The target is a winged helix-turn-helix transcriptional regulator from Solidesulfovibrio sp.

Target sequence: MTANDADSPEAAARRAGPCPVREVLDRIGDKWSVLVILNLGERGQTRFNELQRAVGGISKRMLSKSLQGLERDGLAARTVQAGRPPAVGYALTDLGQSLREPIAALASWATVHREAVAGARRAYDEAHTDASGAAGCGG

Starting minibinder sequence: MKEELRKEVIELAKELLEKVKNDEDKKEIYEKLIEVLEKYDEYMEANGLDDSDDYIAILYEMEDKIDNPTEKDKKEFIKALEVMIEKLE

This is the structural model for those sequences.
Amino acid sequence: MTANDADSPEAAARRAGPCPVREVLDRIGDKWSVLVILNLGERGQTRFNELQRAVGGISKRMLSKSLQGLERDGLAARTVQAGRPPAVGYALTDLGQSLREPIAALASWATVHREAVAGARRAYDEAHTDASGAAGCGG
Amino acid sequence: MKEELRKEVIELAKELLEKVKNDEDKKEIYEKLIEVLEKYDEYMEANGLDDSDDYIAILYEMEDKIDNPTEKDKKEFIKALEVMIEKLE
């Protein structure tokens, strides 16, 4: 180990603990958290039940867990308006807003290139199914 | 059936409320909270429709806060339980 290794990405990761990129990927790899971020970004401050409806197909328990995760990461802010019943709502923080564009870009890339990726996969599988017989789940 | 589920949620919520007000053991409070939330989910599923009340978020949030709640958390939790009981009764 040399002094220059202390400035490498690997050395920085060891000093900082768990990989920050992996933590973000864990968040955006969770379908519900992504949908929550996108819906809050589109809607602004949104009440809990309205957000549940907007995301669609999410249970209240899963929505709560997703929102608490976002809140713990500083990506969403919770508000409670006193009353009977209390009104509970959420909005993205500035940090959460900054994550919308990377998420949308990744989603867009996946959508636009779905067929190209599938085509490449088919070509690879066909080439490795002919002579070798080792690859492919073509069928 | 739906009426029986509703009454069960009410009774569990009342037990939880008393445990919180009496500062009972955190493990017991946590276990009762899980019972309330699971039975509430079962009741809501049996009704087939969304409940439009936002207060329930406070109860689901408390699952992770029970070990070290702030005074504000505790007050919100108690109010949310009281509202749950009122709405279901």

All structures and changes in binding described here are computed predictions, not measurements.

What happens with isoleucine in place of Ala57? This alanine, in the binder's third helix, rests against the target's Phe48 and Val88.

The variant is predicted to bind far worse than the starting design, and no reliable binding position is found for it. A methyl group probably fills the available space, leaving no room for a branched side chain. Ala57 stays.

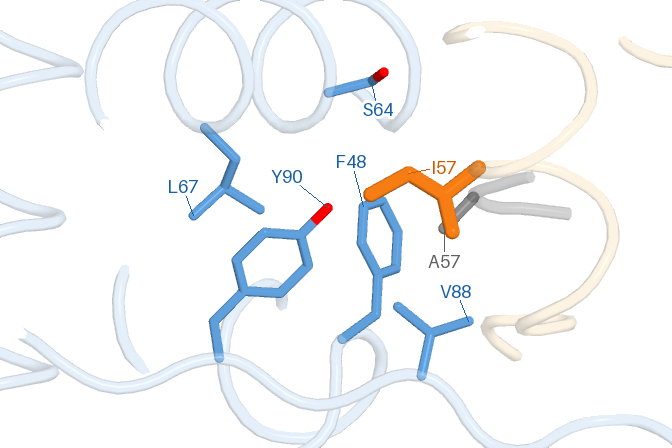
Isoleucine in place of Ala57 near the target's Phe48, Val88 and Tyr90, with the old side chain gray, the new one orange and target residues blue. Dashes in these pictures mark polar contacts in a single prediction; only those that persist from model to model count as bonds in the text.

How does leucine in place of Ile58 fare? The isoleucine is next along the same helix and touches the target's Pro86 and Val88.

The calculation disfavors it, and the placement of the binder becomes uncertain. Leucine is equally large and similarly hydrophobic but branches farther from the backbone, so shape seems to matter here. The change is dropped.

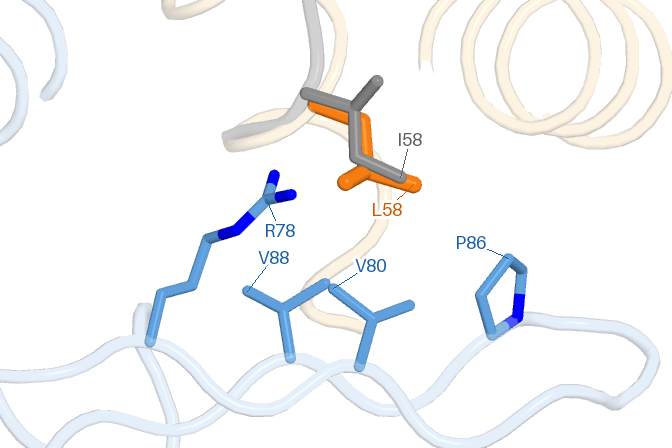
Leucine in place of Ile58, with the target's Arg78, Val80, Pro86 and Val88.

What about arginine in place of Glu63, together with alanine in place of Lys65? Both lie in the binder's third helix. Glu63 forms salt bridges with the target's Arg61 and Lys65, while the binder's own Lys65 sits near the like-charged Arg78 of the target.

This variant underperforms badly in silico and yields no trustworthy complex. An arginine facing positive residues could outweigh any relief from removing the lysine, although the two effects cannot be separated. Neither change is kept.

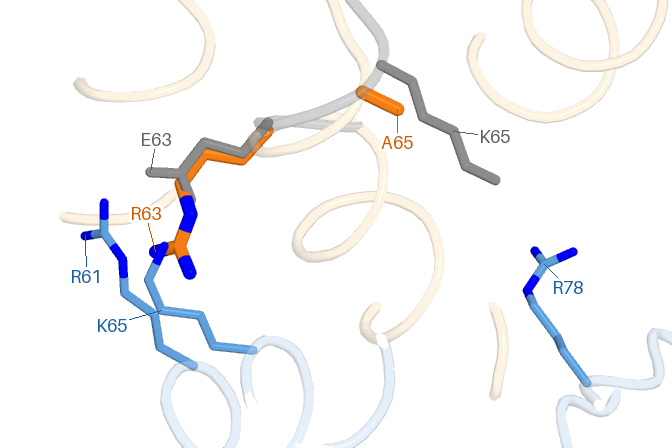
Arginine in place of Glu63 and alanine in place of Lys65, overlaid on the earlier design's pose beside the target's Arg61, Lys65 and Arg78.

What does alanine in place of Glu86 do? This glutamate, in the binder's fourth helix, forms a salt bridge with Arg84 in a target loop.

It is expected to reduce affinity sharply, and the binder can no longer be placed with confidence. Alanine has neither the reach nor the charge to pair with Arg84, which suggests that the bridge helps anchor this helix. The starting design remains the best so far.

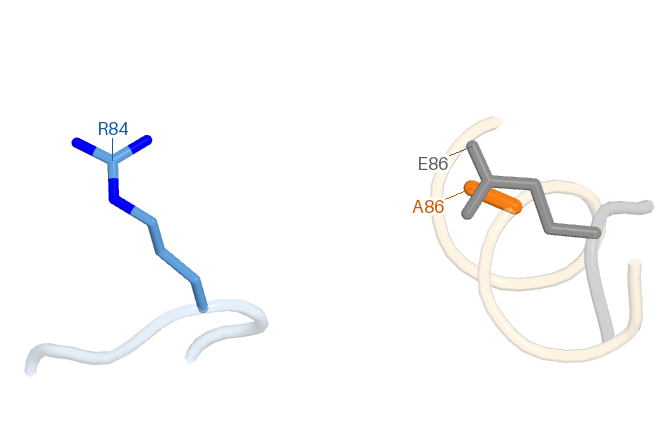
Alanine in place of Glu86, with the target's Arg84.

What comes of phenylalanine in place of both Tyr55 and Lys79? Tyr55, in the binder's third helix, lies against the target's Pro85 and Pro86. Lys79, in the fourth, has no lasting contact with the target.

The pair is predicted to bind better, and this variant becomes the best design so far. Phe55 touches only Pro86, and the binder's Ile58 loses its contact with that proline, but Phe79 now lies against the target's Arg84 and Pro86. Aromatic rings suit proline rings and the flat end of arginine, so this added contact is a plausible reason, though neither change is tried alone.

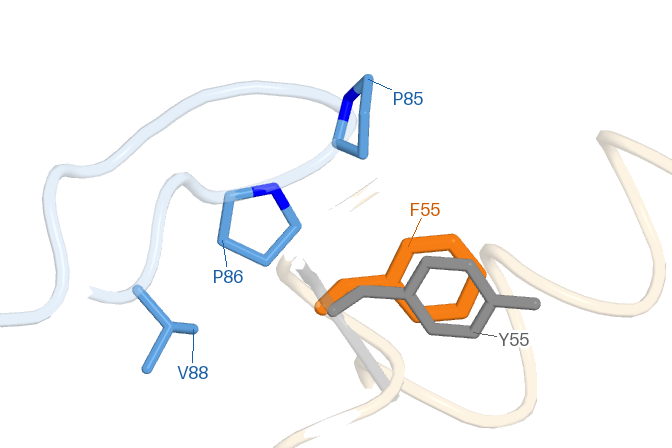
Phenylalanine in place of Tyr55, with the target's Pro85, Pro86 and Val88.

How does the design respond to glutamine in place of Tyr60? The tyrosine, in the binder's third helix, leans on the target's Lys60 and Arg61.

Predicted binding is about the same. Gln60 keeps both contacts and also reaches the target's Ser64, while the binder's Asp54 shifts a hydrogen bond from the backbone of the target's Asn49 to that of Val88. A ring appears unnecessary here, but with no clear gain, Tyr60 stays.

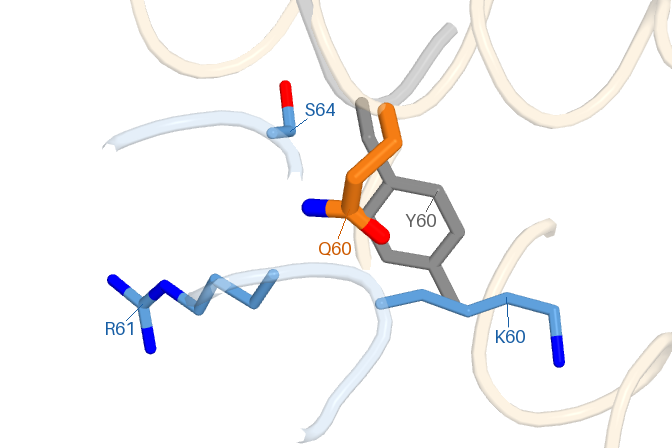
Glutamine in place of Tyr60, with the target's Lys60, Arg61 and Ser64.

What follows from leucine in place of Glu61? From the binder's third helix, this glutamate touches the target's Gln68, forms a salt bridge with Arg78 and hydrogen-bonds to Tyr90.

The calculation strongly disfavors the variant and gives it no dependable binding position. Leucine can make neither the bridge nor the hydrogen bond, so it probably leaves these polar target groups without a partner. Glu61 is retained.

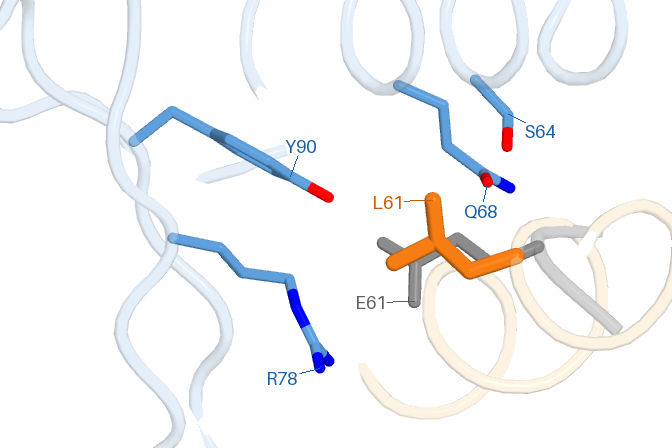
Leucine in place of Glu61, with the target's Ser64, Gln68, Arg78 and Tyr90.

And threonine in place of Glu63? In the best design so far, this binder glutamate forms a salt bridge with the target's Arg61.

The variant outperforms that design in silico and replaces it, carrying Thr63 forward alongside the two phenylalanines. Threonine only grazes Arg61, so the contacts do not explain the gain. The position apparently needs no negative charge, though the earlier variant containing arginine gives no support for a positive one.

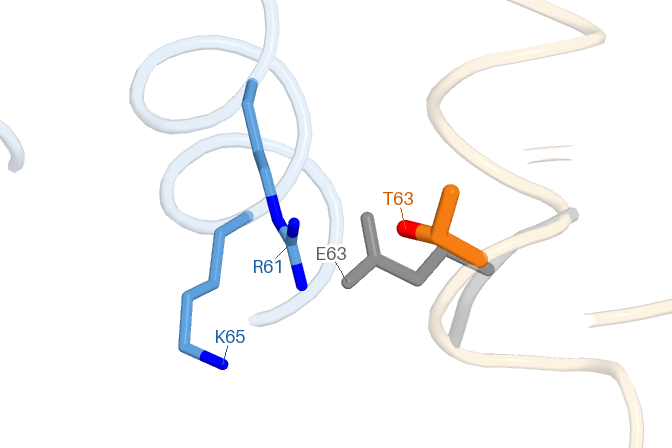
Threonine in place of Glu63, with the target's Arg61 and Lys65.

What is the effect of glutamine in place of Glu76? This residue of the binder's fourth helix makes a salt bridge with the target's Arg78.

Much weaker binding is predicted, and the change is set aside. Gln76 merely brushes the target's Arg78 and Val80. Because glutamine has nearly the same shape as glutamate, the missing charge is the likely cause.

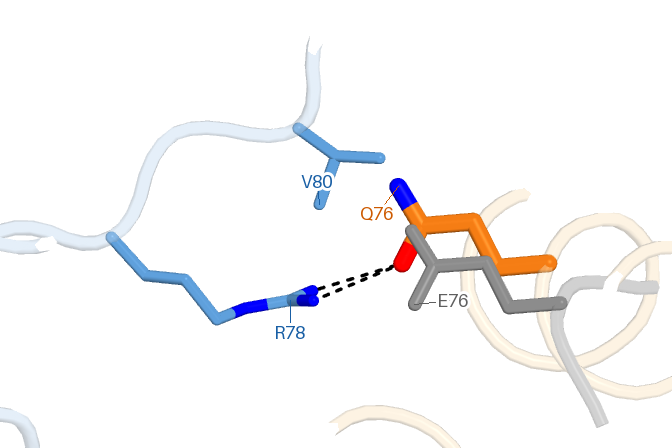
Glutamine in place of Glu76, with the target's Arg78 and Val80.

How do glutamate in place of Tyr30 and threonine in place of Glu86 fare together? Tyr30, in the binder's second helix, hydrogen-bonds to the target's Arg61, and Glu86 pairs with the target's Arg84.

The combination is expected to reduce affinity greatly and is not kept. Neither new residue holds a contact with the target. Losing the Arg84 bridge might be enough, given the alanine result at position 86, so the cost of replacing Tyr30 remains unknown.

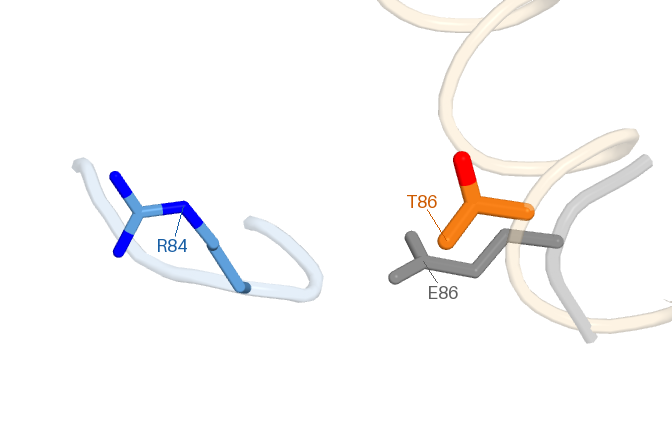
Threonine in place of Glu86, with the target's Arg84.

What about leucine in place of Glu86, the binder's salt-bridge partner for the target's Arg84?

It underperforms by a wide margin in silico, with no convincing arrangement of the two proteins. Leucine offers more bulk than alanine or threonine, yet all three variants lose ground. The absent negative charge is the simplest shared explanation, and Glu86 stays.

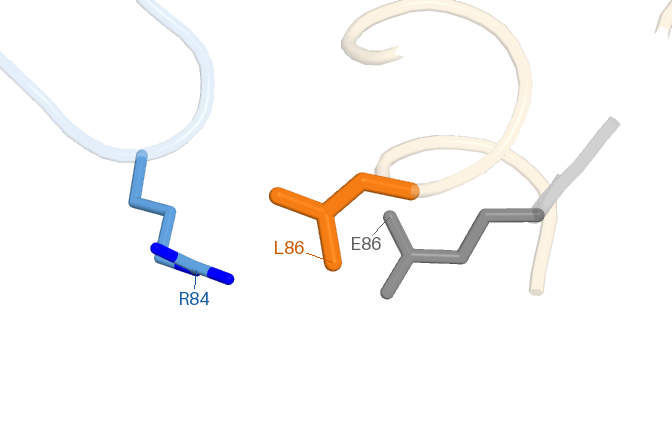
Leucine in place of Glu86, with the target's Arg84.

What happens with glutamate in place of Asp53? This aspartate, in the loop before the binder's third helix, makes a backbone hydrogen bond to the target's Asn49 and touches Pro85.

The calculation shows no clear preference, so Asp53 remains. Glu53 preserves both contacts, presumably because a bond made through the backbone depends little on side-chain length.

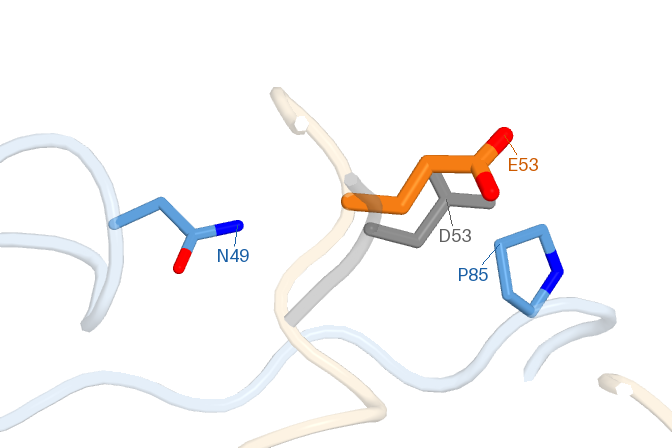
Glutamate in place of Asp53, with the target's Asn49 and Pro85.

What results from valine in place of Glu61, combined with methionine in place of Val83? The binder's Glu61 engages the target's Gln68, Arg78 and Tyr90, and now also makes a backbone hydrogen bond to Ser64. Val83, in the binder's fourth helix, rests on the target's Pro85.

This variant is predicted to bind far worse, and its position on the target is unresolved. Like leucine, valine removes the polar interactions of the Glu61 side chain, which could account for the loss. Methionine's contribution cannot be told apart, and both changes are discarded.

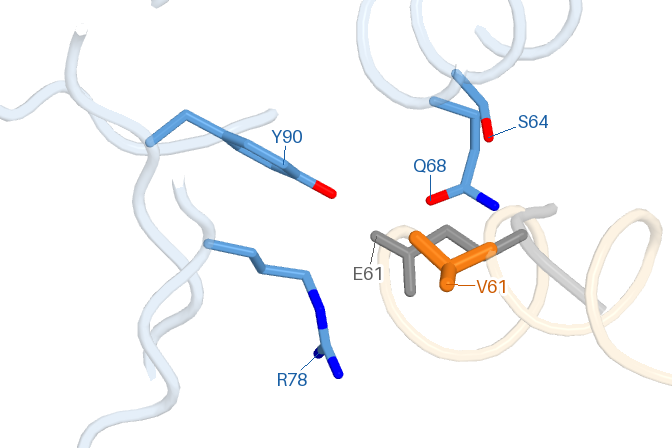
Valine in place of Glu61, with the target's Ser64, Gln68, Arg78 and Tyr90.

How does alanine in place of Asp53 compare? The binder's aspartate touches the target's Pro85, and its backbone bonds to Asn49.

Expected affinity is essentially unchanged, and alanine is not adopted. Ala53 keeps the backbone bond but loses Pro85, while neighboring Asp54 gains a hydrogen bond to the target's Asn49 and stops touching Ala87. Together with the glutamate result, this suggests that the backbone matters more than the side chain here.

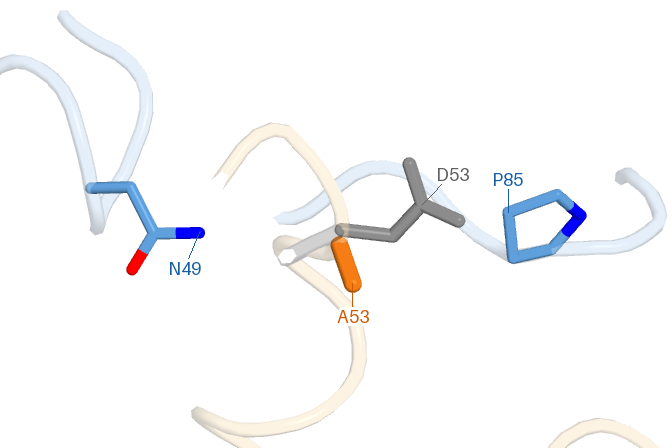
Alanine in place of Asp53, with the target's Asn49 and Pro85.

What does alanine in place of Glu76 do, where the binder's glutamate pairs with the target's Arg78?

The calculation comes down heavily against it, and Glu76 stays. Ala76 has no persistent contact with the target. Since both a short neutral side chain and a long one fare poorly, charge again looks like the requirement.

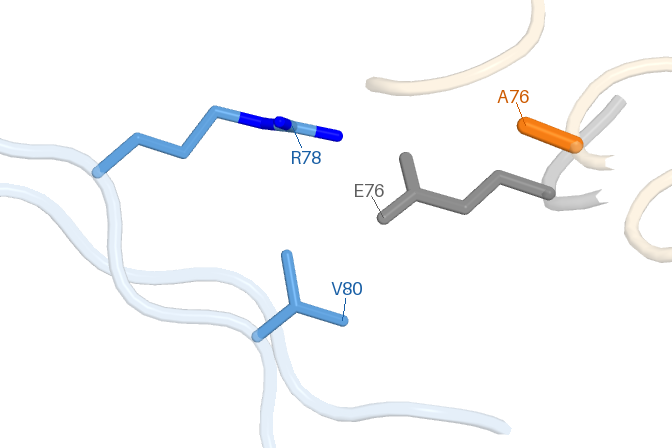
Alanine in place of Glu76, with the target's Arg78 and Val80.

What comes of serine in place of Asp54? Just before the binder's third helix, this aspartate touches the target's Arg47, Phe48, Ala87 and Val88. It also forms a salt bridge with Arg47 and hydrogen-bonds to the backbone of Asn49.

The change is expected to enhance affinity and joins the best design so far. Ser54 gives up the bridge but nestles against the target's Arg47, Phe48 and Asn49, hydrogen-bonding to the backbones of the last two.

Nearby binder contacts shift as well. Ser52 gains a backbone hydrogen bond to the target's Arg47, and Ile56 leaves the target's Phe48. Asp53 trades its bond to the target's Asn49 for contact with Ala87 and a backbone-to-backbone bond with Val88. The smaller side chain may let the loop settle into a better fit.

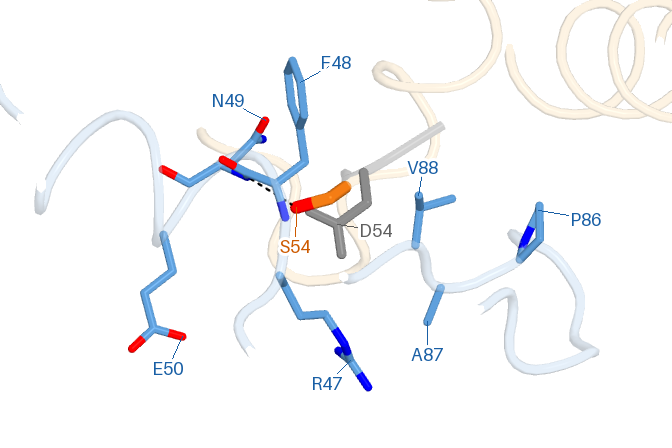
Serine in place of Asp54, with the target's Arg47, Phe48, Asn49, Ala87 and Val88.

What about histidine in place of Phe79? This ring on the binder's fourth helix lies against the target's Arg84 and Pro86.

The variant is disfavored by the calculation, so Phe79 is kept. His79 touches Pro86 but not Arg84. The binder's Ser54 gains contact and a hydrogen bond with the target's Val88, but binder residues Asp41, Ser52 and Asp53 lose their links to the target's Lys60, Arg47 and Pro85, respectively. The smaller, more polar ring probably covers this loop less well.

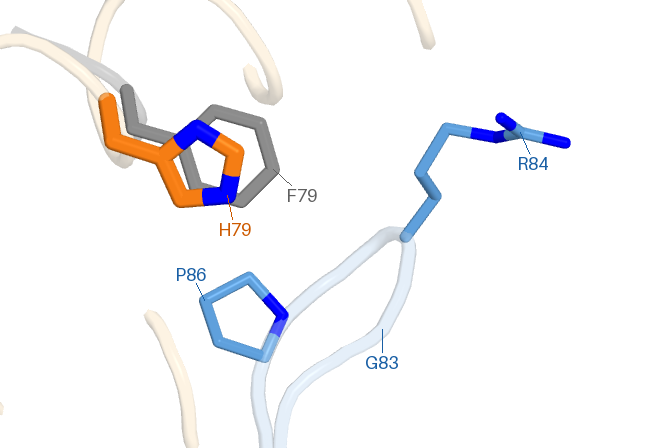
Histidine in place of Phe79, with the target's Gly83, Arg84 and Pro86.

The best design overall has serine in place of Asp54, phenylalanine in place of Tyr55 and Lys79, and threonine in place of Glu63. It is predicted to bind far better than the starting design, and its interface is modelled with confidence.

Final sequence: MKEELRKEVIELAKELLEKVKNDEDKKEIYEKLIEVLEKYDEYMEANGLDDSDSFIAILYEMTDKIDNPTEKDKKEFIFALEVMIEKLE

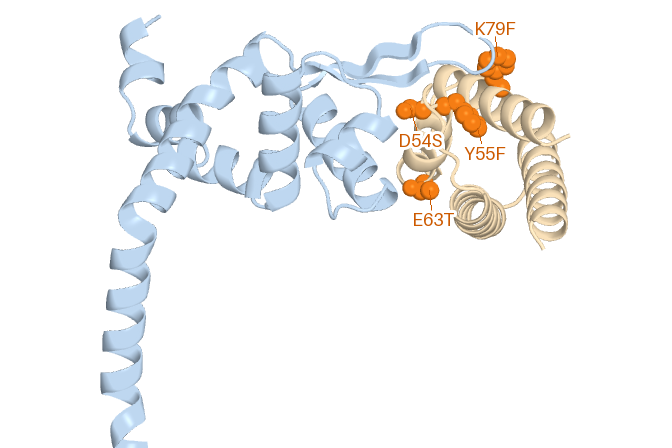
The final complex, with the target pale blue, the binder pale orange and the side chains that differ from the start shown as orange spheres.

What, then, does this target want from a binder? The predictions favor glutamates at binder positions 61 and 76, facing the target's Arg78, and at 86, facing Arg84. Every variant that neutralizes one of them fares far worse. Other salt bridges seem dispensable: the calculation prefers threonine at 63, and at 54 a small serine that hydrogen-bonds to the target's backbone.

The favored hydrophobic contacts are closely fitted. Binder Ala57 sits against the target's Phe48 and Val88, Ile58 against Pro86 and Val88, and the phenylalanines at 55 and 79, introduced together, cover the target loop from Arg84 to Pro86. Binder positions 53 and 60 tolerate the alternatives tried.

The predictions argue against losing any of the three key glutamates, adding bulk at 57, moving the branch at 58 or using histidine at 79. Less certainly, they also discourage a positive charge at 63, opposite the target's Arg61 and Lys65.